# Mutations in a minibinder against a Balneolales anti-sigma factor antagonist

The target was an anti-sigma factor antagonist from Balneolales, possibly a single domain of it.

Target sequence: MKLDLQQNEDYALLTPHASKLDSTVAPDLKSNIILLGNTFDTGGLIINLENVEFADSSGLSALLLAFRMYRDSGRTLVLCCLQERVQKLLDISQLTNSFIIKERLDEAIEVFTAYESDDDEDADDDDDF

Starting binder sequence: SMEEMIQVQEIAIAILAGMDKKAKEIAEAGVTEREEFKRKLGKETKKISKELLKEEKSERKKKLVLEIVKKYYETLIEEQFNQ

Predicted complex (target, then binder):
């Protein structure tokens, strides 16, 4: 299994090494997501997809699991570094609007380190909703 | 609604899983021509979709699910024959 996990007090960072998120790697990704979601809720999750060129239904299922777990617990999930084919698959699966997506890893990290601009600033005009 | 879309996505992903499995089986059975592959996968996709949507009463949800399924079907054909 080829997946890096790094964690600090603000977020966990999962980086799959496989070029395809298919049935050979998605179970390991799911296992890490479940472990992180259930053990501590001290921060959010970044999934860095920089190495991933394609995802099948197994990969999409793992990403939806992550979305549901983090949304249900009120924690933030960010995806980053999506390649074109993965972005297209999220679009056709209508999953794109479920995720916070950033182009680069440093942008994803900023979601957790910009402490007064996490969410209140984006929704601060009150009536945007 | 967000909850409605999550339900749509869950049903769709279950159908997509069946489609991935059938596409592999069709390829392993030696089907190498694009039009035959499309026809066989199309038949299996209709069967899978009918089964997994049989209890769904909302025509709106069914339409959303089938839209995802159709686009994924096209992606599977593209992947099989365009690398």
């Amino acid at each position: 299994m080829k997946l890096d996990l790094q964690q600090n007090e603000d977020y966990a960072l999962l980086t799959p090494h496989a070029s395809k998120l298919d049935s050979t790697v998605a179970p390991d990704l799911k296992s890490n997501i479940i472990l992180l979601g259930n053990t501590f809720d001290t921060g959010g999750l970044i999934i860095n997809l920089e190495n991933v060129e394609f995802a099948d239904s197994s990969g999409l299922s793992a990403l939806l699991l992550a979305f549901r777990m983090y949304r249900d617990s009120g924690r933030t999930l960010v995806l980053c570094c999506l390649q074109e084919r993965v972005q297209k698959l999220l679009d056709i699966s209508q999953l794109t609007n479920s995720f916070i997506i950033k182009e680069r890893l440093d942008e994803a990290i900023e979601v957790f380190t910009a402490y007064e601009s996490d969410d209140d600033e984006d929704a601060d005009d009150d009536d945007d909703f | 609604s967000m909850e409605e879309m999550i339900q749509v996505q869950e049903i769709a992903i279950a159908i997509l899983a069946g489609m991935d499995k059938k596409a592999k089986e069709i390829a392993e059975a030696g089907v190498t021509e694009r039009e035959e592959f499309k026809r066989k996968l199309g038949k299996e996709t209709k069967k899978i979709s009918k089964e997994l949507l049989k209890e769904e009463k909302s025509e709106r949800k069914k339409k959303l699910v089938l839209e995802i399924v159709k686009k994924y079907y096209e992606t599977l054909i593209e992947e099989q024959f365009n690398q």

All structures were computed and all effects were inferred by comparing predicted complexes; nothing was measured.

(1) T75L+E79V, in binder helix 3, was predicted to strengthen binding relative to the starting design. T75 had only grazed target I92, whereas L75 packed against target F54, L89 and I92. V79 gave up the glutamate's salt bridge to target R85 but kept the contact with F54. Better coverage of this hydrophobic patch probably outweighed the lost ion pair, although neither mutation was tested alone. The variant became the incumbent, the running best on which the next was built.

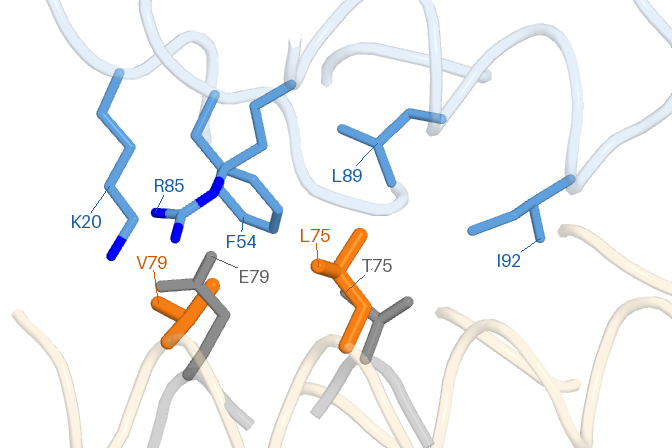
T75L+E79V near target F54, R85, L89 and I92, with old side chains in gray, new ones in orange and target residues in blue. Dashes in these pictures mark polar contacts in a single prediction; the text goes by what most predictions agree on, which may be fewer bonds.

(2) With E10W+A17Y, in helix 1, predicted affinity fell sharply. E10 had formed a salt bridge with target R68, and A17 had lain at the edge of contact with target S57. The variant could not be placed on the target with confidence, so its contacts were unknown. Loss of the charge pair or crowding by either aromatic ring could have been responsible. The incumbent was retained.

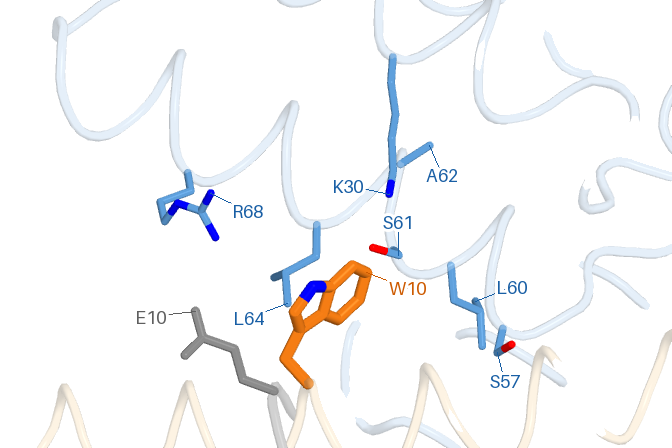
E10W near target S61, L64 and R68, with the variant laid onto the incumbent's pose.

(3) D20Q, in helix 1, was predicted to be strongly deleterious and was rejected. D20 had hydrogen-bonded to target S57, including its backbone, while lying against the like-charged target D56. Q20 removed that charge pairing and kept the hydrogen bonds, but binder Y72 lost its own bond to the S57 backbone. The longer side chain may have disturbed the local geometry, though the contacts did not fully explain so large an effect.

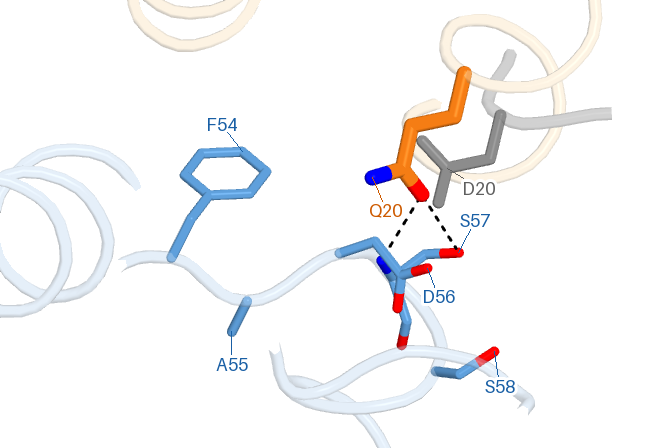
D20Q beside target D56, S57 and S58.

(4) D20F+L64V was expected to reduce affinity greatly, and neither mutation was kept. Phenylalanine could not supply the side-chain hydrogen bonding that D20 had offered target S57. Binder L64, in helix 3, had only brushed target Q94. No reliable binding mode emerged, and the loss of D20 was the likelier cause given variant 3.

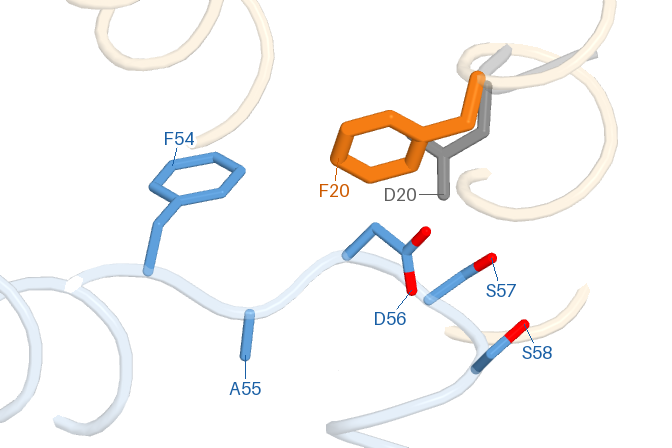
D20F near target F54, D56 and S57.

(5) D20S+L64T was predicted to destabilize the complex severely, leaving the incumbent in place. Its position on the target was uncertain. Serine can hydrogen-bond, but it is shorter than aspartate and uncharged, and may have been unable to engage target S57 in the same way. A contribution from threonine at binder position 64, on the fringe of target Q94, could not be excluded.

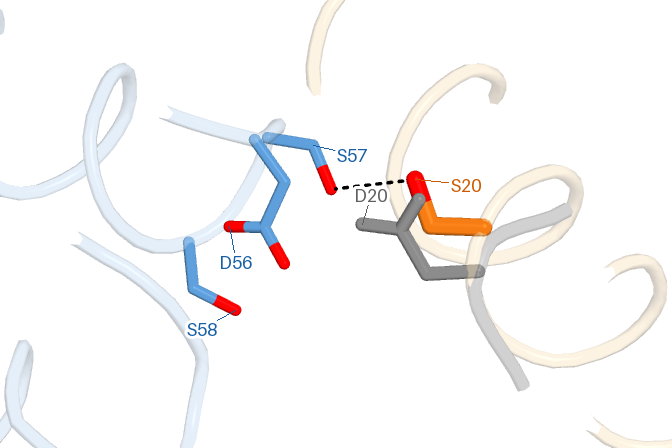
D20S beside target D56, S57 and S58.

(6) Predicted affinity rose with E10D+E78D, which shortened an acidic side chain in each of helices 1 and 3. D10 preserved the salt bridge to target R68, and D78 formed one with target R85, where E78 had made no lasting contact. Binder M2 gained packing against target R71, while binder Q9 exchanged target Q94 and L95 for packing on target L64 and a hydrogen bond to R68. The gain could not be assigned to either mutation, and both were carried forward.

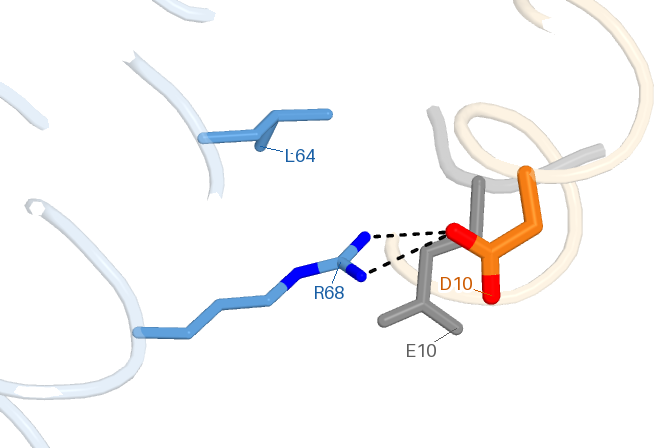
E10D near target L64 and R68.

(7) Q9L, in helix 1, was expected to enhance affinity. Q9 had packed against target L64 and hydrogen-bonded to target R68. Leucine gave up that bond but packed against target L64, S93 and L95, and binder M2 gained contact with target F67. A nonpolar side chain apparently suited the space between the two target leucines better than an amide did. This variant became the incumbent.

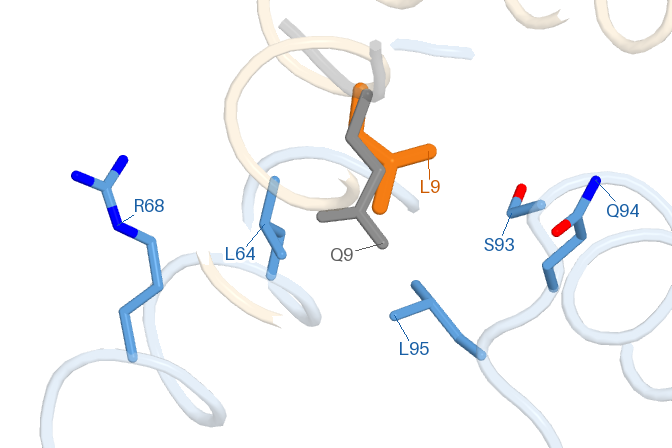
Q9L among target L64, R68, S93, Q94 and L95.

(8) I68A, in helix 3, was predicted to weaken binding. Binder I68 had packed against target I92, which alanine scarcely reached. The truncation probably left part of that hydrophobic side chain uncovered, so isoleucine was retained.

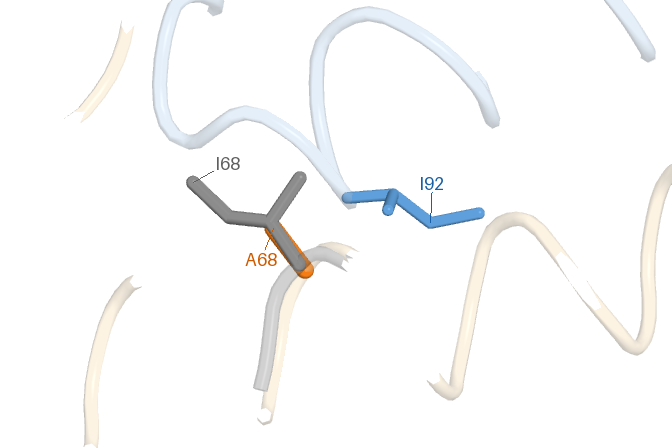
I68A opposite target I92.

(9) I6L+L75F was predicted to be neutral. In helix 1, L6 kept the isoleucine's packing against target R68 and added a backbone hydrogen bond to it. In helix 3, F75 kept the contacts with target F54, R85, L89 and I92 and also reached target K88. Binder A17 gained a backbone hydrogen bond to target S57, but binder I68 lost its packing on I92. These gains and losses may have cancelled, and the incumbent stood.

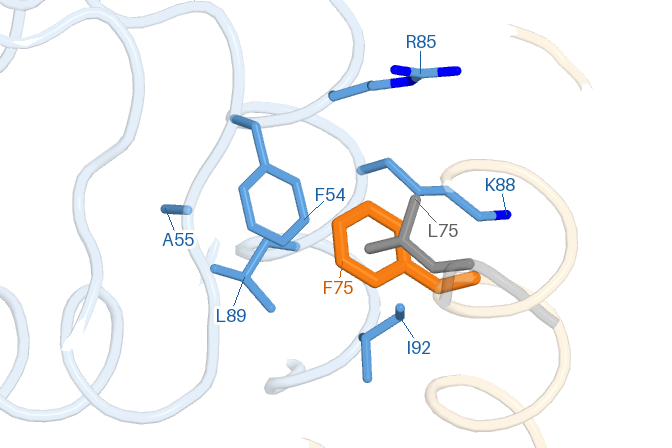
L75F among target F54, R85, K88, L89 and I92.

(10) I6F left predicted affinity essentially unchanged. Where I6 had packed only against target R68, the ring also reached target L64 and F67. Position 6 thus appeared to have room for a larger hydrophobic residue, but the added contact brought no computed advantage and the mutation was not adopted.

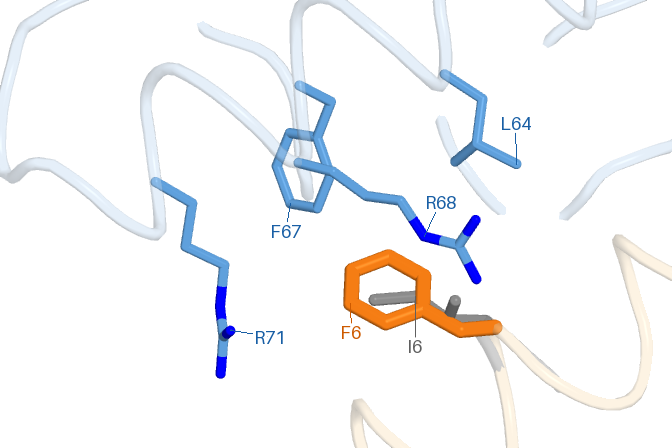
I6F near target L64, F67, R68 and R71.

(11) D20K was predicted to weaken binding drastically and was discarded. Lysine might have been expected to pair with target D56, yet no dependable model of the complex was obtained. As in variant 3, removing the like charge did not help. The short carboxylate's fit against target S57 seemed to matter more than any repulsion from D56.

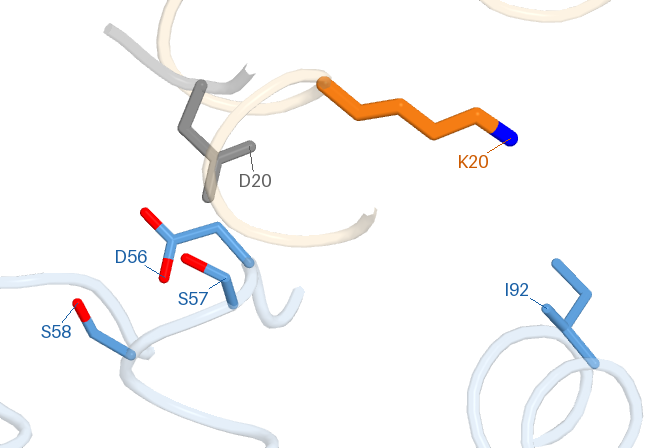
D20K near target D56, S57 and S58, with the variant superimposed on the incumbent's pose.

(12) For M5R+D20Y, both in helix 1, predicted affinity dropped steeply. M5 had packed against target Q94 and L95, and arginine brought a charge to that partly nonpolar site. Tyrosine put a bulky ring in place of the aspartate bonded to target S57. The variant had no well-defined placement and was dropped. Because every earlier replacement of D20 had fared similarly, little could be concluded about M5R.

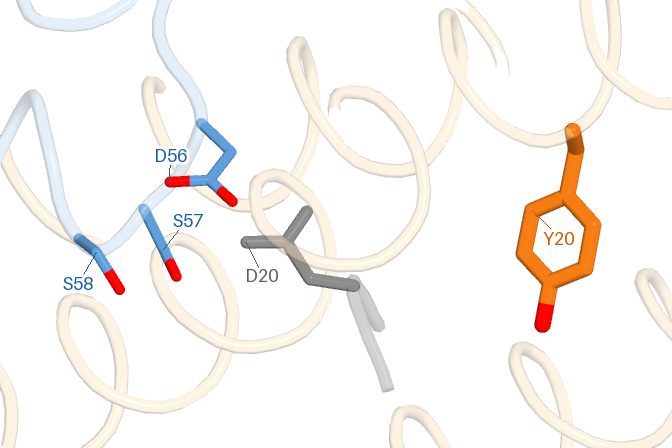
D20Y near target D56, S57 and S58, with the variant overlaid on the incumbent's pose.

(13) K71M, in helix 3, was predicted to destabilize the complex markedly, so lysine was kept. Both side chains packed against target I92, but neighboring contacts shifted. Binder L75 lost target I92, binder Y72 moved from target L89 to F54, and binder D78 lost a backbone hydrogen bond to target R85. Binder L16 and I68 gained contacts with target S57 and S93, respectively. Removing the charge may have altered how helix 3 sat, although the contacts did not show why.

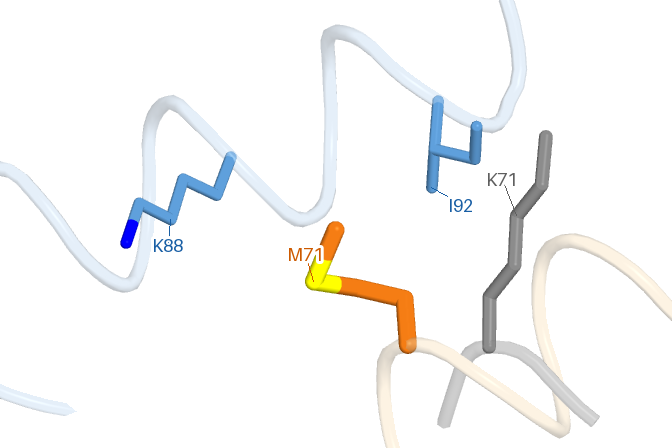
K71M near target K88 and I92.

(14) E67G+Q83D was expected to have little effect on affinity. Binder position 67, in helix 3, made no persistent target contact with either residue. At the binder's C-terminus, D83 remained as marginal to target R85 as Q83 had been. Binder D78 lost its salt bridge to R85, suggesting that this ion pair was not essential. The incumbent was unchanged.

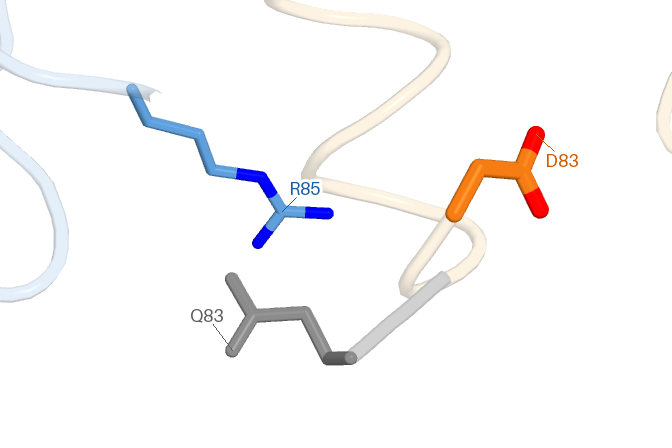
Q83D near target R85, with the incumbent laid onto the variant's pose.

(15) I6E+L9Y, in helix 1, was expected to reduce affinity. E6 traded packing on target R68 for salt bridges to target R68 and R71. Y9 still packed against target L64 and L95 and hydrogen-bonded to the backbone of target S93 and Q94. However, binder M2 lost target F67, and binder I68 and L75 both lost target I92, although I68 gained S93 and binder Y72 gained I92. The new polar bonds apparently did not repay the disturbed packing, and the pair was rejected.

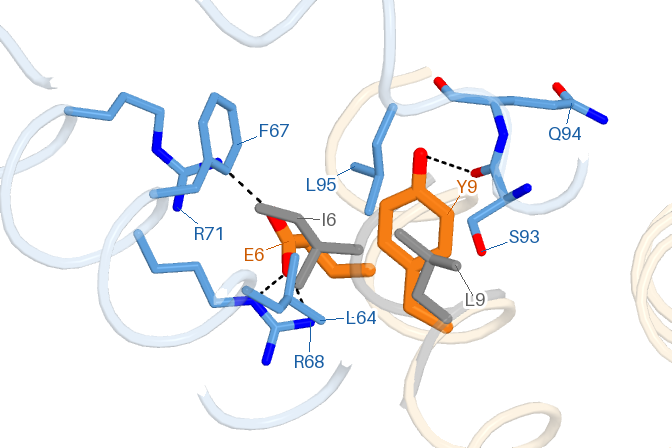
I6E+L9Y near target L64, R68, R71, S93, Q94 and L95.

(16) I6Y+L9A was predicted to be deleterious and was not carried forward. Y6 packed against target F67 and R68 and made hydrogen bonds with R68 and target R71. A9 gave up the leucine's packing on target L64, S93 and L95, only skimming L64 and R68. Elsewhere, binder M5 gained target F67, binder I68 gained S93, and binder L75 lost target R85. Since a ring at position 6 had been tolerated in variant 10, the truncation of L9 was the more probable cause.

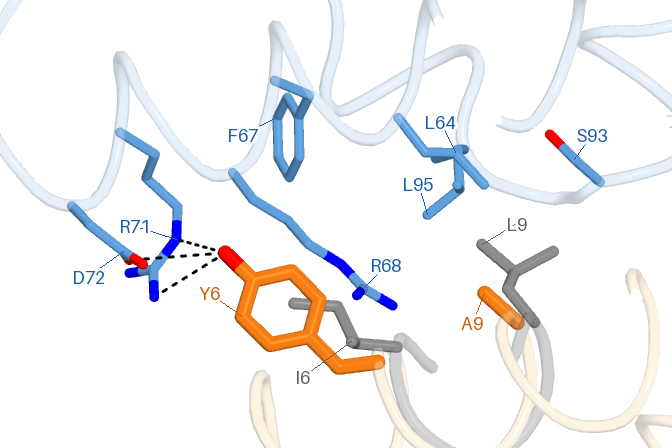
I6Y+L9A near target L64, F67, R68, R71, S93 and L95.

(17) With K71R+Q83S, predicted affinity held steady. Binder R71 packed against target I92 as lysine had, and S83, like glutamine, made only slight contact with target R85. Taken with variant 13, this suggested that position 71 preferred a long, positively charged side chain to a neutral one of similar reach. The incumbent was retained.

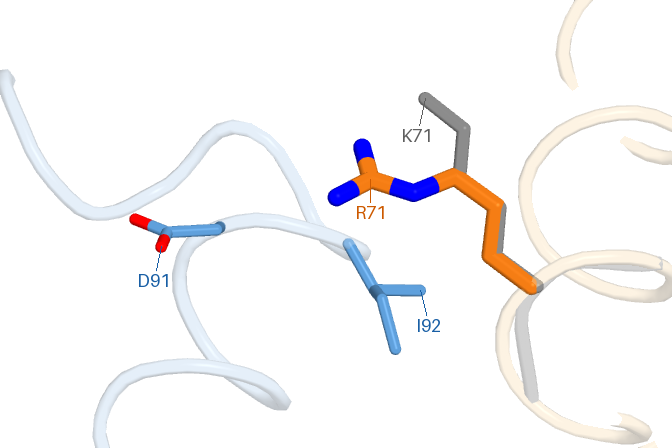
K71R near target D91 and I92.

(18) K71R+Q83W was predicted to neither strengthen nor weaken binding. Binder R71 again preserved the packing on target I92. W83 went beyond the glutamine's glancing contact with target R85 to pack against target S19, K20, E53 and F54, while binder D78 lost its backbone hydrogen bond to R85. Contacts made by a terminal, probably mobile residue may have counted for little, and the variant was not adopted.

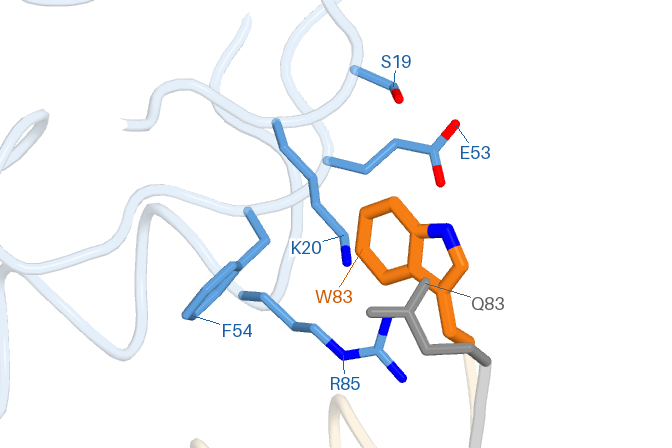
Q83W near target S19, K20, E53, F54 and R85.

The best design was variant 7, which carried Q9L+E10D+T75L+E78D+E79V. Its interface was modelled with confidence, and its predicted affinity was far above that of the starting design.

Final binder sequence: SMEEMIQVLDIAIAILAGMDKKAKEIAEAGVTEREEFKRKLGKETKKISKELLKEEKSERKKKLVLEIVKKYYELLIDVQFNQ

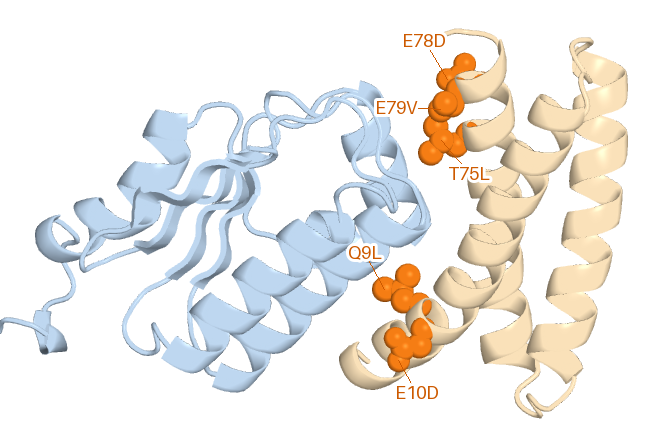
The final complex, with the target in pale blue, the binder in pale orange and side chains that differ from the start as orange spheres.

The predictions favored a binder that covered two hydrophobic areas of this target. Helix 1 supplied leucine at position 9 against target L64 and L95, flanked by binder M2, M5, I6 and I13. Helix 3 covered target F54, L89 and I92 with I68, Y72, L75, L76 and V79. Medium-sized aliphatic side chains served well, whereas variants with alanine at 9 or 68 had lower predicted affinity.

Among polar residues, the predictions most clearly favored aspartate at binder position 20, which shared target S57 with binder Y72. Every variant that replaced it fared far worse, despite the like charge on target D56. Position 71 was best left as lysine or arginine. Aspartates at 10 and 78 complemented target R68 and R85, although the latter salt bridge appeared dispensable.

The predictions argued against replacing D20, putting methionine at 71, placing large aromatics at both 10 and 17, or trading the packing at 6 and 9 for polar bonds. Phenylalanine at 6 or 75 and changes at 67 or 83 were tolerated in the variants tried, but brought no expected gain in affinity.